User: The target is a transposase family protein from Actinospicaceae, possibly just one domain.

Target sequence: MYAYCVTLDVPRDLVLYVSRLLHQERVRRGTRRRTRLLTCFRQAVFVIAWLRDNPDVERLGAGFGLSRATAYRYRDEGIAVLADQAPGLCEALERAKQE

Starting nanobody, numbered sequentially: QVQLQESGGGLVQAGGSLRLSCTASGRTSSIDRMGWFRQAPGKDREFVAAIDWRDGPTDNAGSVKGRFTISRDNAKNTVYLQMNSLKPEDTAVYYCAAIFLEDGGWVRLRKYWGQGTQVTVSS

Computed backbone of the complex, before any changes:
């Protein structure tokens, strides 16, 4: 039995910021409870990982236990919520890059 | 540490069914999601299905949707993959995975693999 660790470290404050935006978007869309495969917190980690490294979306999504279709949908939702937050987006991206 | 033990692989005729099991032991309380991946000879490991360990939402790769069903038994720390209508293209080593999300000053994603179980589908 082999343990394999894929380390993906992101600052918690950045995750909480993006998570709040995703939550507001789910409320705006009328997303029903228990219809999403990831919590907003987990989706935030996924989106930030994509922003930092721009990996293949399907392969990144598989690491979070997502199908290709779900991975693209959750990434695109992340882009949409961040696009509306220009000042906060710039700060968040700069913080993530200074790893 | 978590340990994953797969079972249920084998040889089956096309159109047949198999049920894979994966039992987790060790530090299982922090498991976020569990899933199945597969790797055919000469190909990259690909996603098959995953299930949320607490709430139960599932996701499946398009190539197995409608044929494979993932389920769980948390009392036994076990995830199952029911594979129906098997095709020769499903032949692969099937790996169980456990995904942890650690929340501290930094948020960390970790993934653990089992050793795999061979599934062979003959025509």

Expert: All structures and binding effects here are computational judgments of a modelled interface, not measurements.

User: The nanobody's D55, in CDR2, grazes target R34. By your best estimate, does D55E strengthen, weaken or preserve binding?

Expert: Preserves it, by this estimate, so the parent sequence stays. The longer glutamate forms a salt bridge with R34, but two contacts elsewhere disappear, perhaps offsetting it.

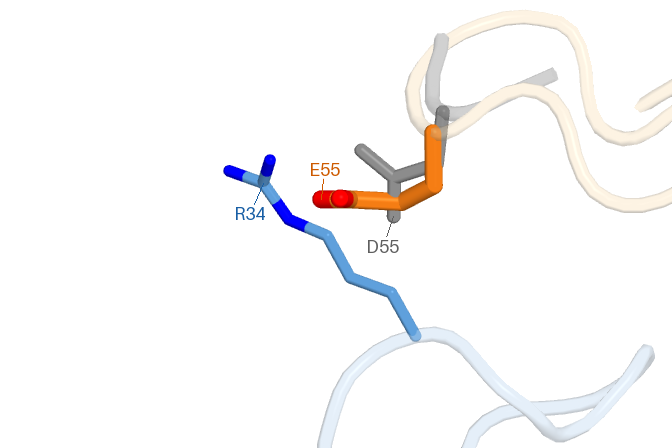
D55E beside target R34, with the old side chain gray, the new one orange and target residues blue. Each close-up shows one of several predicted models, with close polar atoms joined by dashes; the discussion ignores those that don't recur across predictions.

User: Binder P57 in CDR2 brushes target R34, R36 and L37, while R110 in CDR3 rests on target C5. Describe the change in predicted affinity from P57I with R110E.

Expert: Predicted affinity falls. The variant cannot be placed reliably, leaving it unclear whether losing proline's rigidity or reversing the charge is responsible.

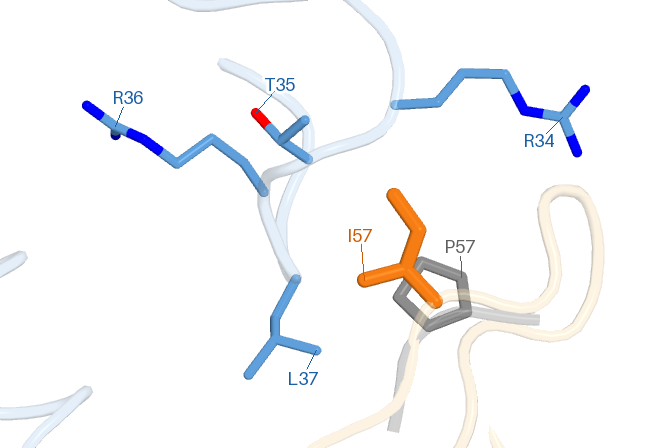
P57I near target R34, T35, R36 and L37.

User: In CDR3, G104 skims target R12, and K111 touches target V6 and makes a backbone hydrogen bond with C5. After G104W with K111F, does predicted binding go down?

Expert: Yes, it goes down, and the binding position becomes uncertain. Either new aromatic ring could crowd the loop.

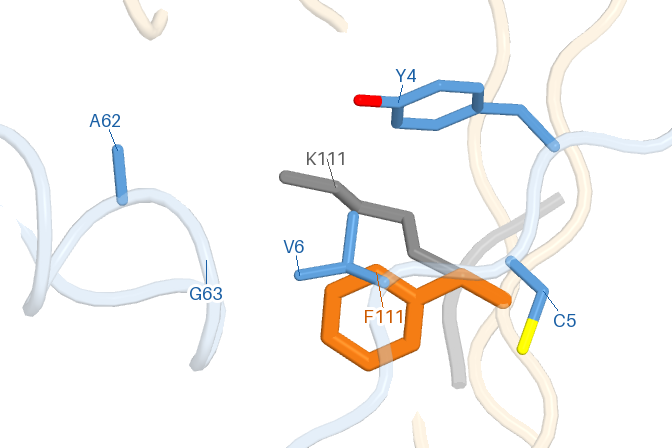
K111F, overlaid on the parent's pose, near target Y4, C5, V6, A62 and G63.

User: Is K111F alone, at that same contact with target C5 and V6, expected to bind worse?

Expert: Yes, far worse, with no dependable pose. This mutation suffices to hurt the prediction, possibly because a rigid ring fits poorly where lysine can bend.

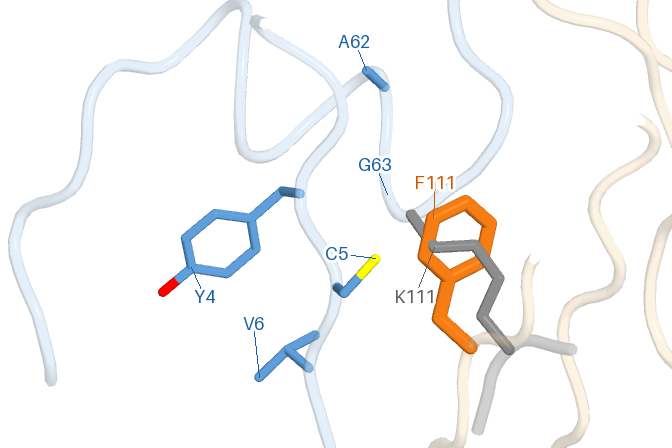
K111F near target Y4, C5, V6, A62 and G63.

User: In CDR3, G105 bonds to target R12 backbone to backbone, and Y112 lies against target A3. Assess whether G105Q with Y112F is likely to gain or lose affinity.

Expert: Likely neither; predicted affinity holds, and the parent sequence stays. Q105 keeps the backbone bond, and F112 lies against target C5 instead. The tyrosine hydroxyl seems dispensable.

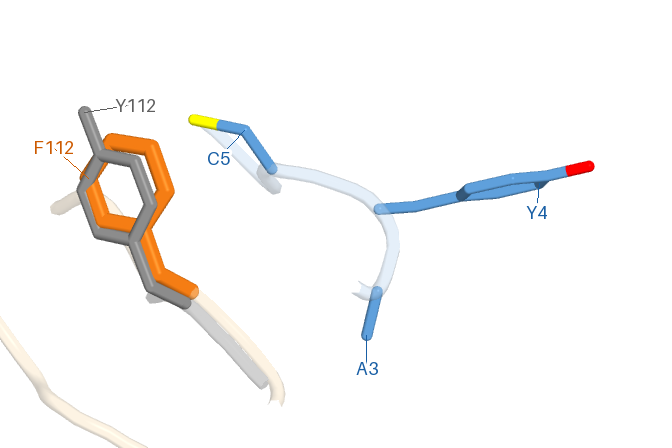
Y112F near target A3, Y4 and C5.

User: CDR2's D52 only just reaches target L37. Does D52V outperform the parent sequence in predicted binding?

Expert: Yes, it outperforms and becomes the parent sequence. V52 settles against L37, although binder R33 loses a hydrogen bond to target F64. A small hydrophobic side chain probably suits leucine better than a charge that prefers water.

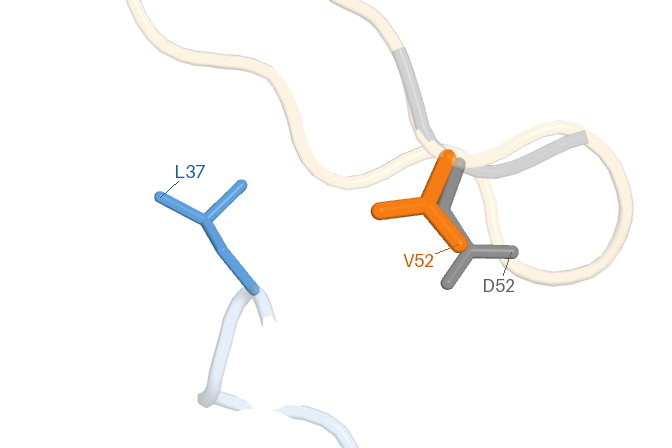
D52V beside target L37.

User: Binder D55 grazes target R34, while CDR3's L109 leans on target F64 and pairs with L8's backbone. What is your estimate for D55E with L109K?

Expert: It weakens binding greatly, by this estimate, and no trustworthy pose emerges. D55E was neutral on the earlier parent, so suspicion falls on placing lysine's charge against hydrophobic F64.

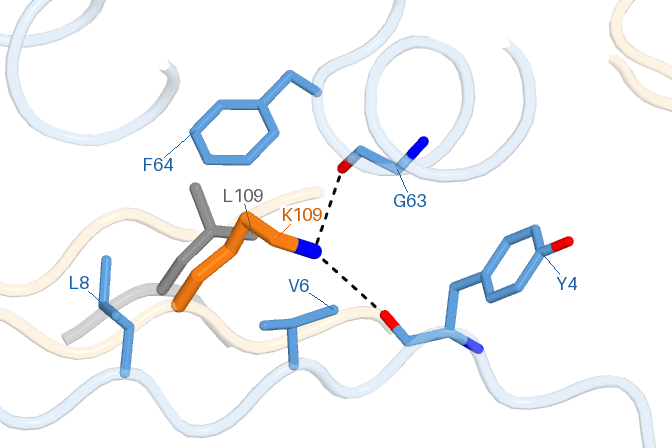
L109K near target Y4, V6, L8, G63 and F64.

User: CDR3's W106 covers target D9, V10 and P11, and K111 bonds to target C5's backbone. How does predicted affinity change with W106T and K111I?

Expert: Predicted affinity rises, and both mutations join the parent sequence. T106 has only faint contact with D9 and V10, while I111 keeps the backbone bond and nestles against target V6 and G63. Isoleucine may fit where phenylalanine did not, though neither mutation is tested alone.

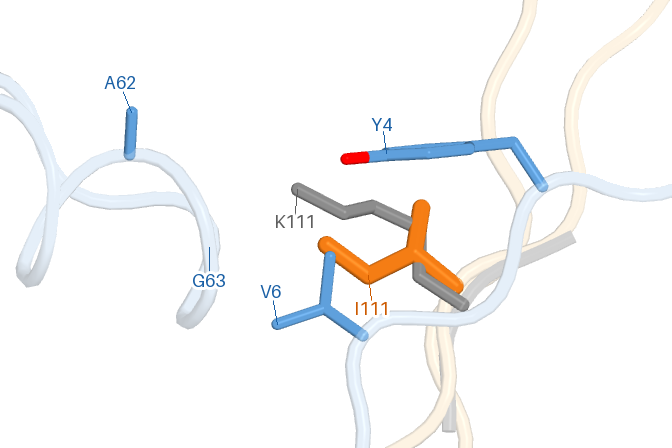
K111I near target Y4, V6, A62 and G63.

User: The binder's R33, in CDR1, hydrogen-bonds to target L37's backbone and sits near positively charged R42. CDR3's R108 touches target T7 and forms a salt bridge with D9. Does predicted binding drop after R33K with R108W?

Expert: Yes, it drops. K33 bonds to the backbones of target L37 and F64, W108 spreads over target C5, V6 and T7, and further contacts appear elsewhere. Losing the D9 salt bridge may outweigh these additions, but either mutation could be responsible.

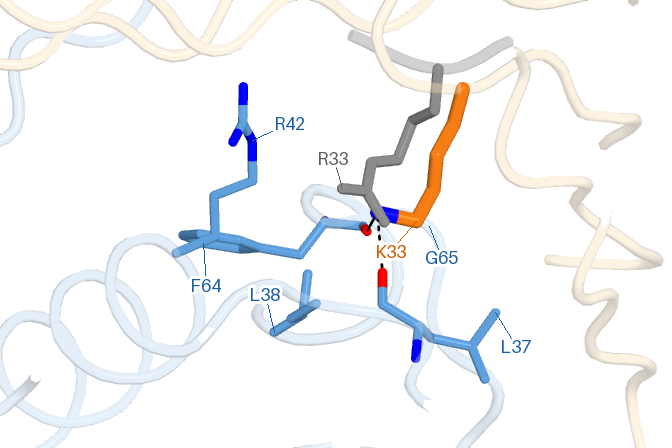
R33K near target L37, L38, R42, F64 and G65.

User: Binder R33 bonds to target L37, and L109 engages target L8 and F64. Is R33I with L109P predicted to bind worse?

Expert: Yes, far worse, with no credible placement. Isoleucine cannot make arginine's side-chain hydrogen bond, and proline lacks the backbone NH used in strand pairing, so both are plausible causes.

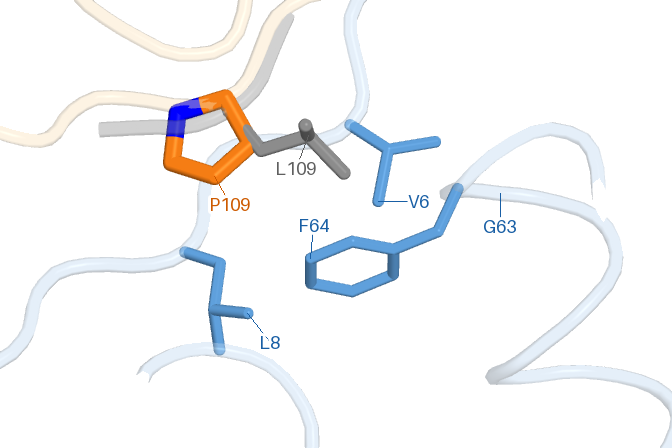
L109P, overlaid on the parent's pose, near target V6, L8, G63 and F64.

User: Binder P57 still brushes target R34, R36 and L37. Is P57I alone likely to gain or lose affinity?

Expert: Likely neither, in the prediction, so it is not kept. I57 contacts target R34, T35 and L37, and a few contacts form elsewhere, without evident benefit. This points toward R110E as the trouble in their earlier pairing, although the parent sequence has since changed.

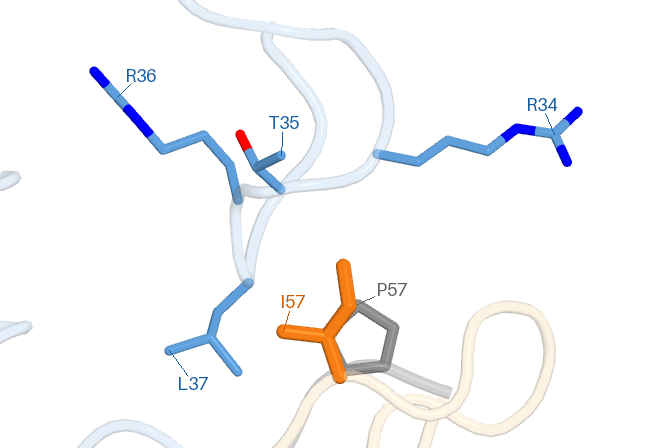
P57I beside target R34, T35, R36 and L37.

User: CDR1's D32 forms a salt bridge with target R42. CDR2's D59 touches target L37 and hydrogen-bonds to S67 and T70. Does D32E with D59N outperform the parent sequence?

Expert: No, it is predicted to underperform badly, and its pose is unresolved. Both mutations look conservative, but these polar contacts may require exact reach at 32 or a carboxylate at 59.

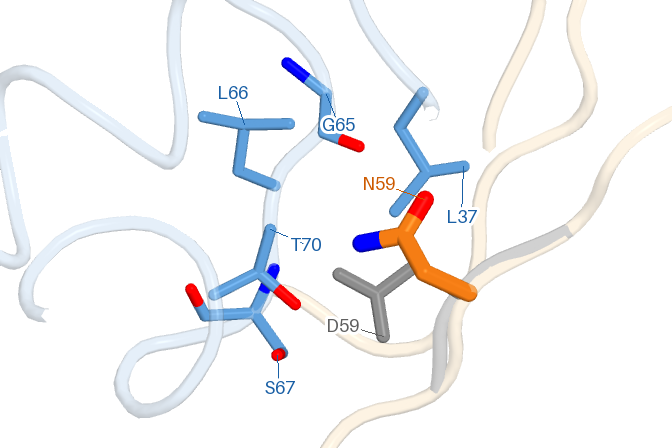
D59N, overlaid on the parent's pose, near target L37, G65, L66, S67 and T70.

User: CDR3's I99 lightly touches target A62 through G65, and L109 meets target L8 and F64. Would you estimate that I99V with L109F strengthens, weakens or preserves binding?

Expert: Weakens it greatly, by this estimate. V99 grazes only G63, while F109 retains both of leucine's contacts. The contacts do not explain so large a loss.

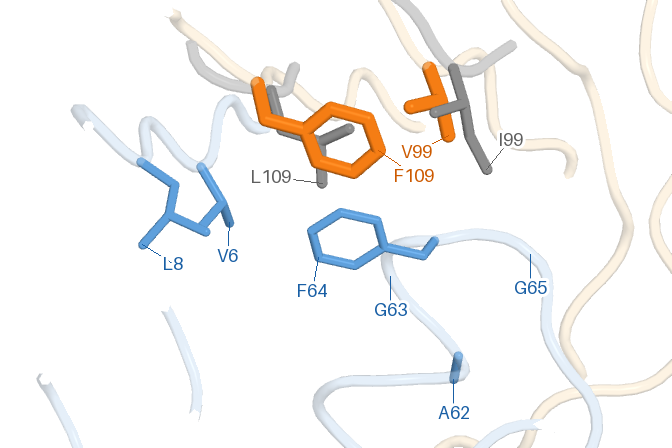
L109F and I99V near target V6, L8 and A62 through G65.

User: Binder P57 skims target R34, R36 and L37. CDR3's D103 touches target F41 and R12, forming a salt bridge with the latter. Describe predicted affinity after P57R with D103G.

Expert: Predicted affinity falls. R57 bonds to R34's backbone but brings two positive charges together, while G103 gives up the salt bridge and the F41 contact. Either could contribute.

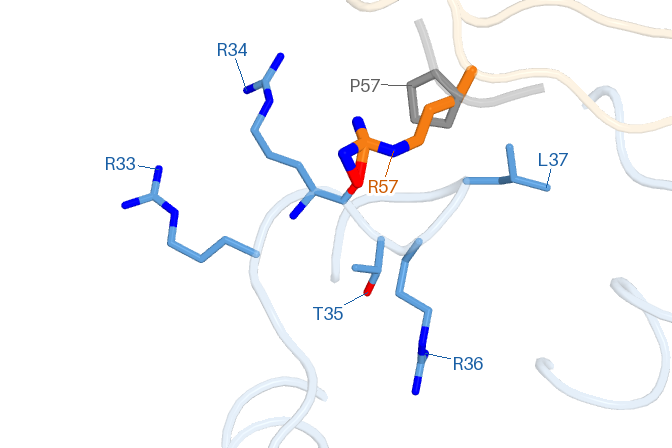
P57R beside the target's R33 through L37.

User: Binder D55 now has no stable target contact, and D103 engages target R12 and F41. After D55E with D103E, does predicted binding go down?

Expert: No, it goes up instead, and both mutations enter the parent sequence. E55 grazes target R34, and E103 keeps the F41 contact but loses the R12 salt bridge. Binder D32 also sits less closely against target R42. These contacts offer no clear reason for the gain.

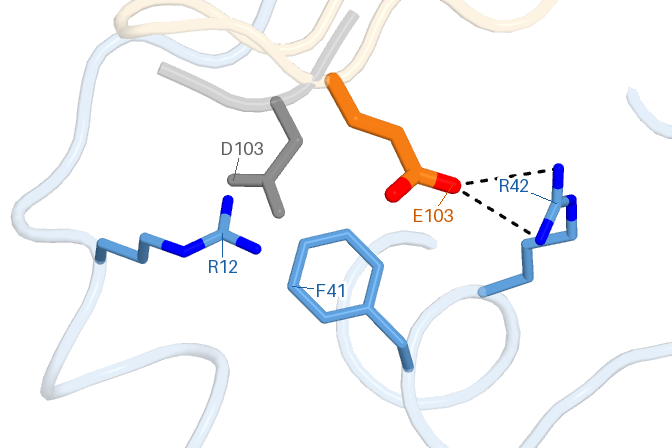
D103E near target R12, F41 and R42.

User: Binder E103 rests on target F41, and G105 now brushes target D9. Is E103D with G105Y expected to bind worse?

Expert: Yes, worse. D103 regains the R12 salt bridge, but Y105 finds no lasting partner, and binder L109 and I111 lose contacts with target V6 and C5. That bridge evidently does not guarantee a better prediction; the reversion or tyrosine's bulk may disturb CDR3.

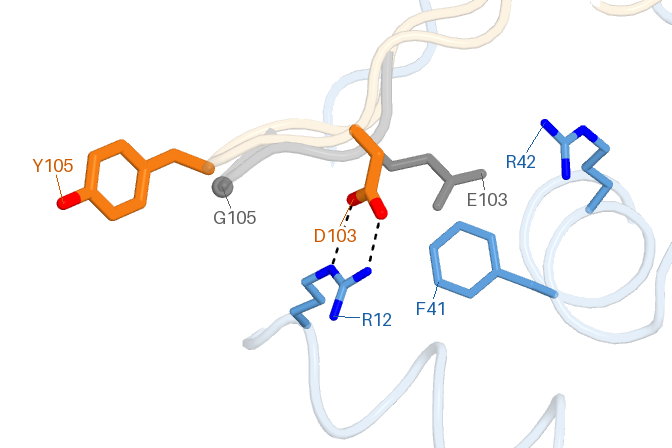
E103D and G105Y near target R12, F41 and R42.

User: Binder R33 bonds to the backbones of target L37 and F64, while I99 skims target A62 through G65. Is R33L with I99L likely to gain or lose affinity?

Expert: Likely to lose a great deal, as predicted. L99 contacts F64, but L33 makes neither hydrogen bond. Despite some new contacts elsewhere, binder V107 loses its backbone bond to target L8, and I111 leaves target C5. The missing hydrogen bonds are a plausible cause, though I99L may share responsibility.

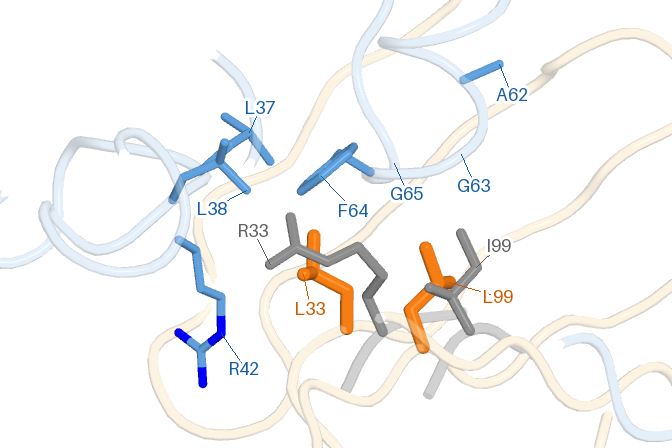
R33L and I99L near target L37, L38, R42 and A62 through G65.

User: CDR3's F100 has no consistent target contact. L109 now pairs with target V6's backbone and touches V6 and F64. Does F100I with L109K outperform the parent sequence?

Expert: No, it underperforms in the prediction. I100 also lacks a steady partner. K109 lies against target G63 and F64 but loses V6, and binder I111 loses target C5. Lysine again seems ill suited to this hydrophobic spot, though F100I could affect the loop's shape.

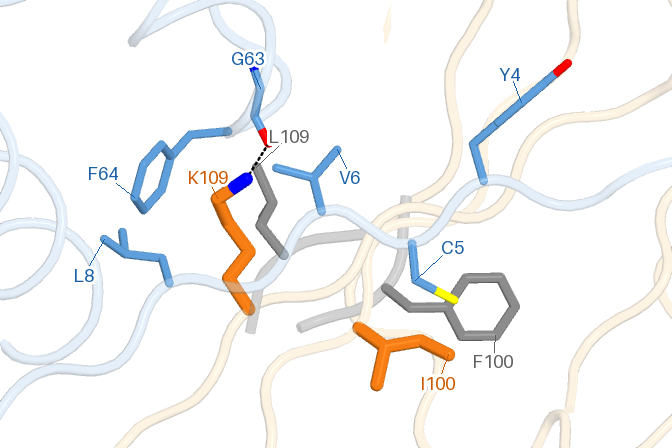
L109K and F100I near target Y4, C5, V6, L8, G63 and F64.

User: Which design is best overall?

Expert: The one carrying D52V, D55E, D103E, W106T and K111I. It has a confidently modelled interface and is predicted to bind far better than the start.

Final sequence: QVQLQESGGGLVQAGGSLRLSCTASGRTSSIDRMGWFRQAPGKDREFVAAIVWREGPTDNAGSVKGRFTISRDNAKNTVYLQMNSLKPEDTAVYYCAAIFLEEGGTVRLRIYWGQGTQVTVSS

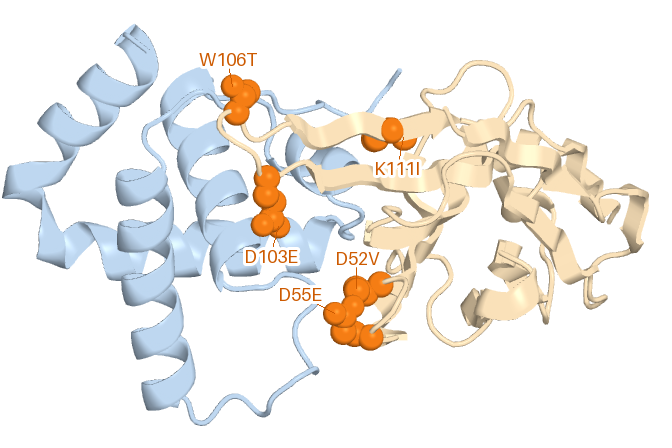
The final complex, with the target pale blue, the binder pale orange and side chains that differ from the start as orange spheres.

User: What does this target want from a binder?

Expert: The predictions favor a CDR3 running along the target's N-terminal stretch, with V107 and L109 pairing with the backbones of target L8 and V6. Aliphatic side chains suit this surface: V107 against target V45, L109 against V6 and F64, and I111 against C5.

They also favor a small hydrophobic residue at binder 52 beside target L37. Framework F37 and F47, with CDR2's A50, cover target A62 and G65 through S67. The favored polar contacts are binder D32 with target R42, binder R33 with the L37 and F64 backbones, and binder D59 with S67 and T70. Glutamates at binder 55 and 103 and threonine at 106 appear in the best design, though their individual contributions are unresolved.

The clearest thing to avoid is phenylalanine at binder 111. Every variant replacing binder R33, I99 or L109 also fares worse in the predictions, although each carries a second mutation. Added contacts or salt bridges alone do not reliably improve predicted binding.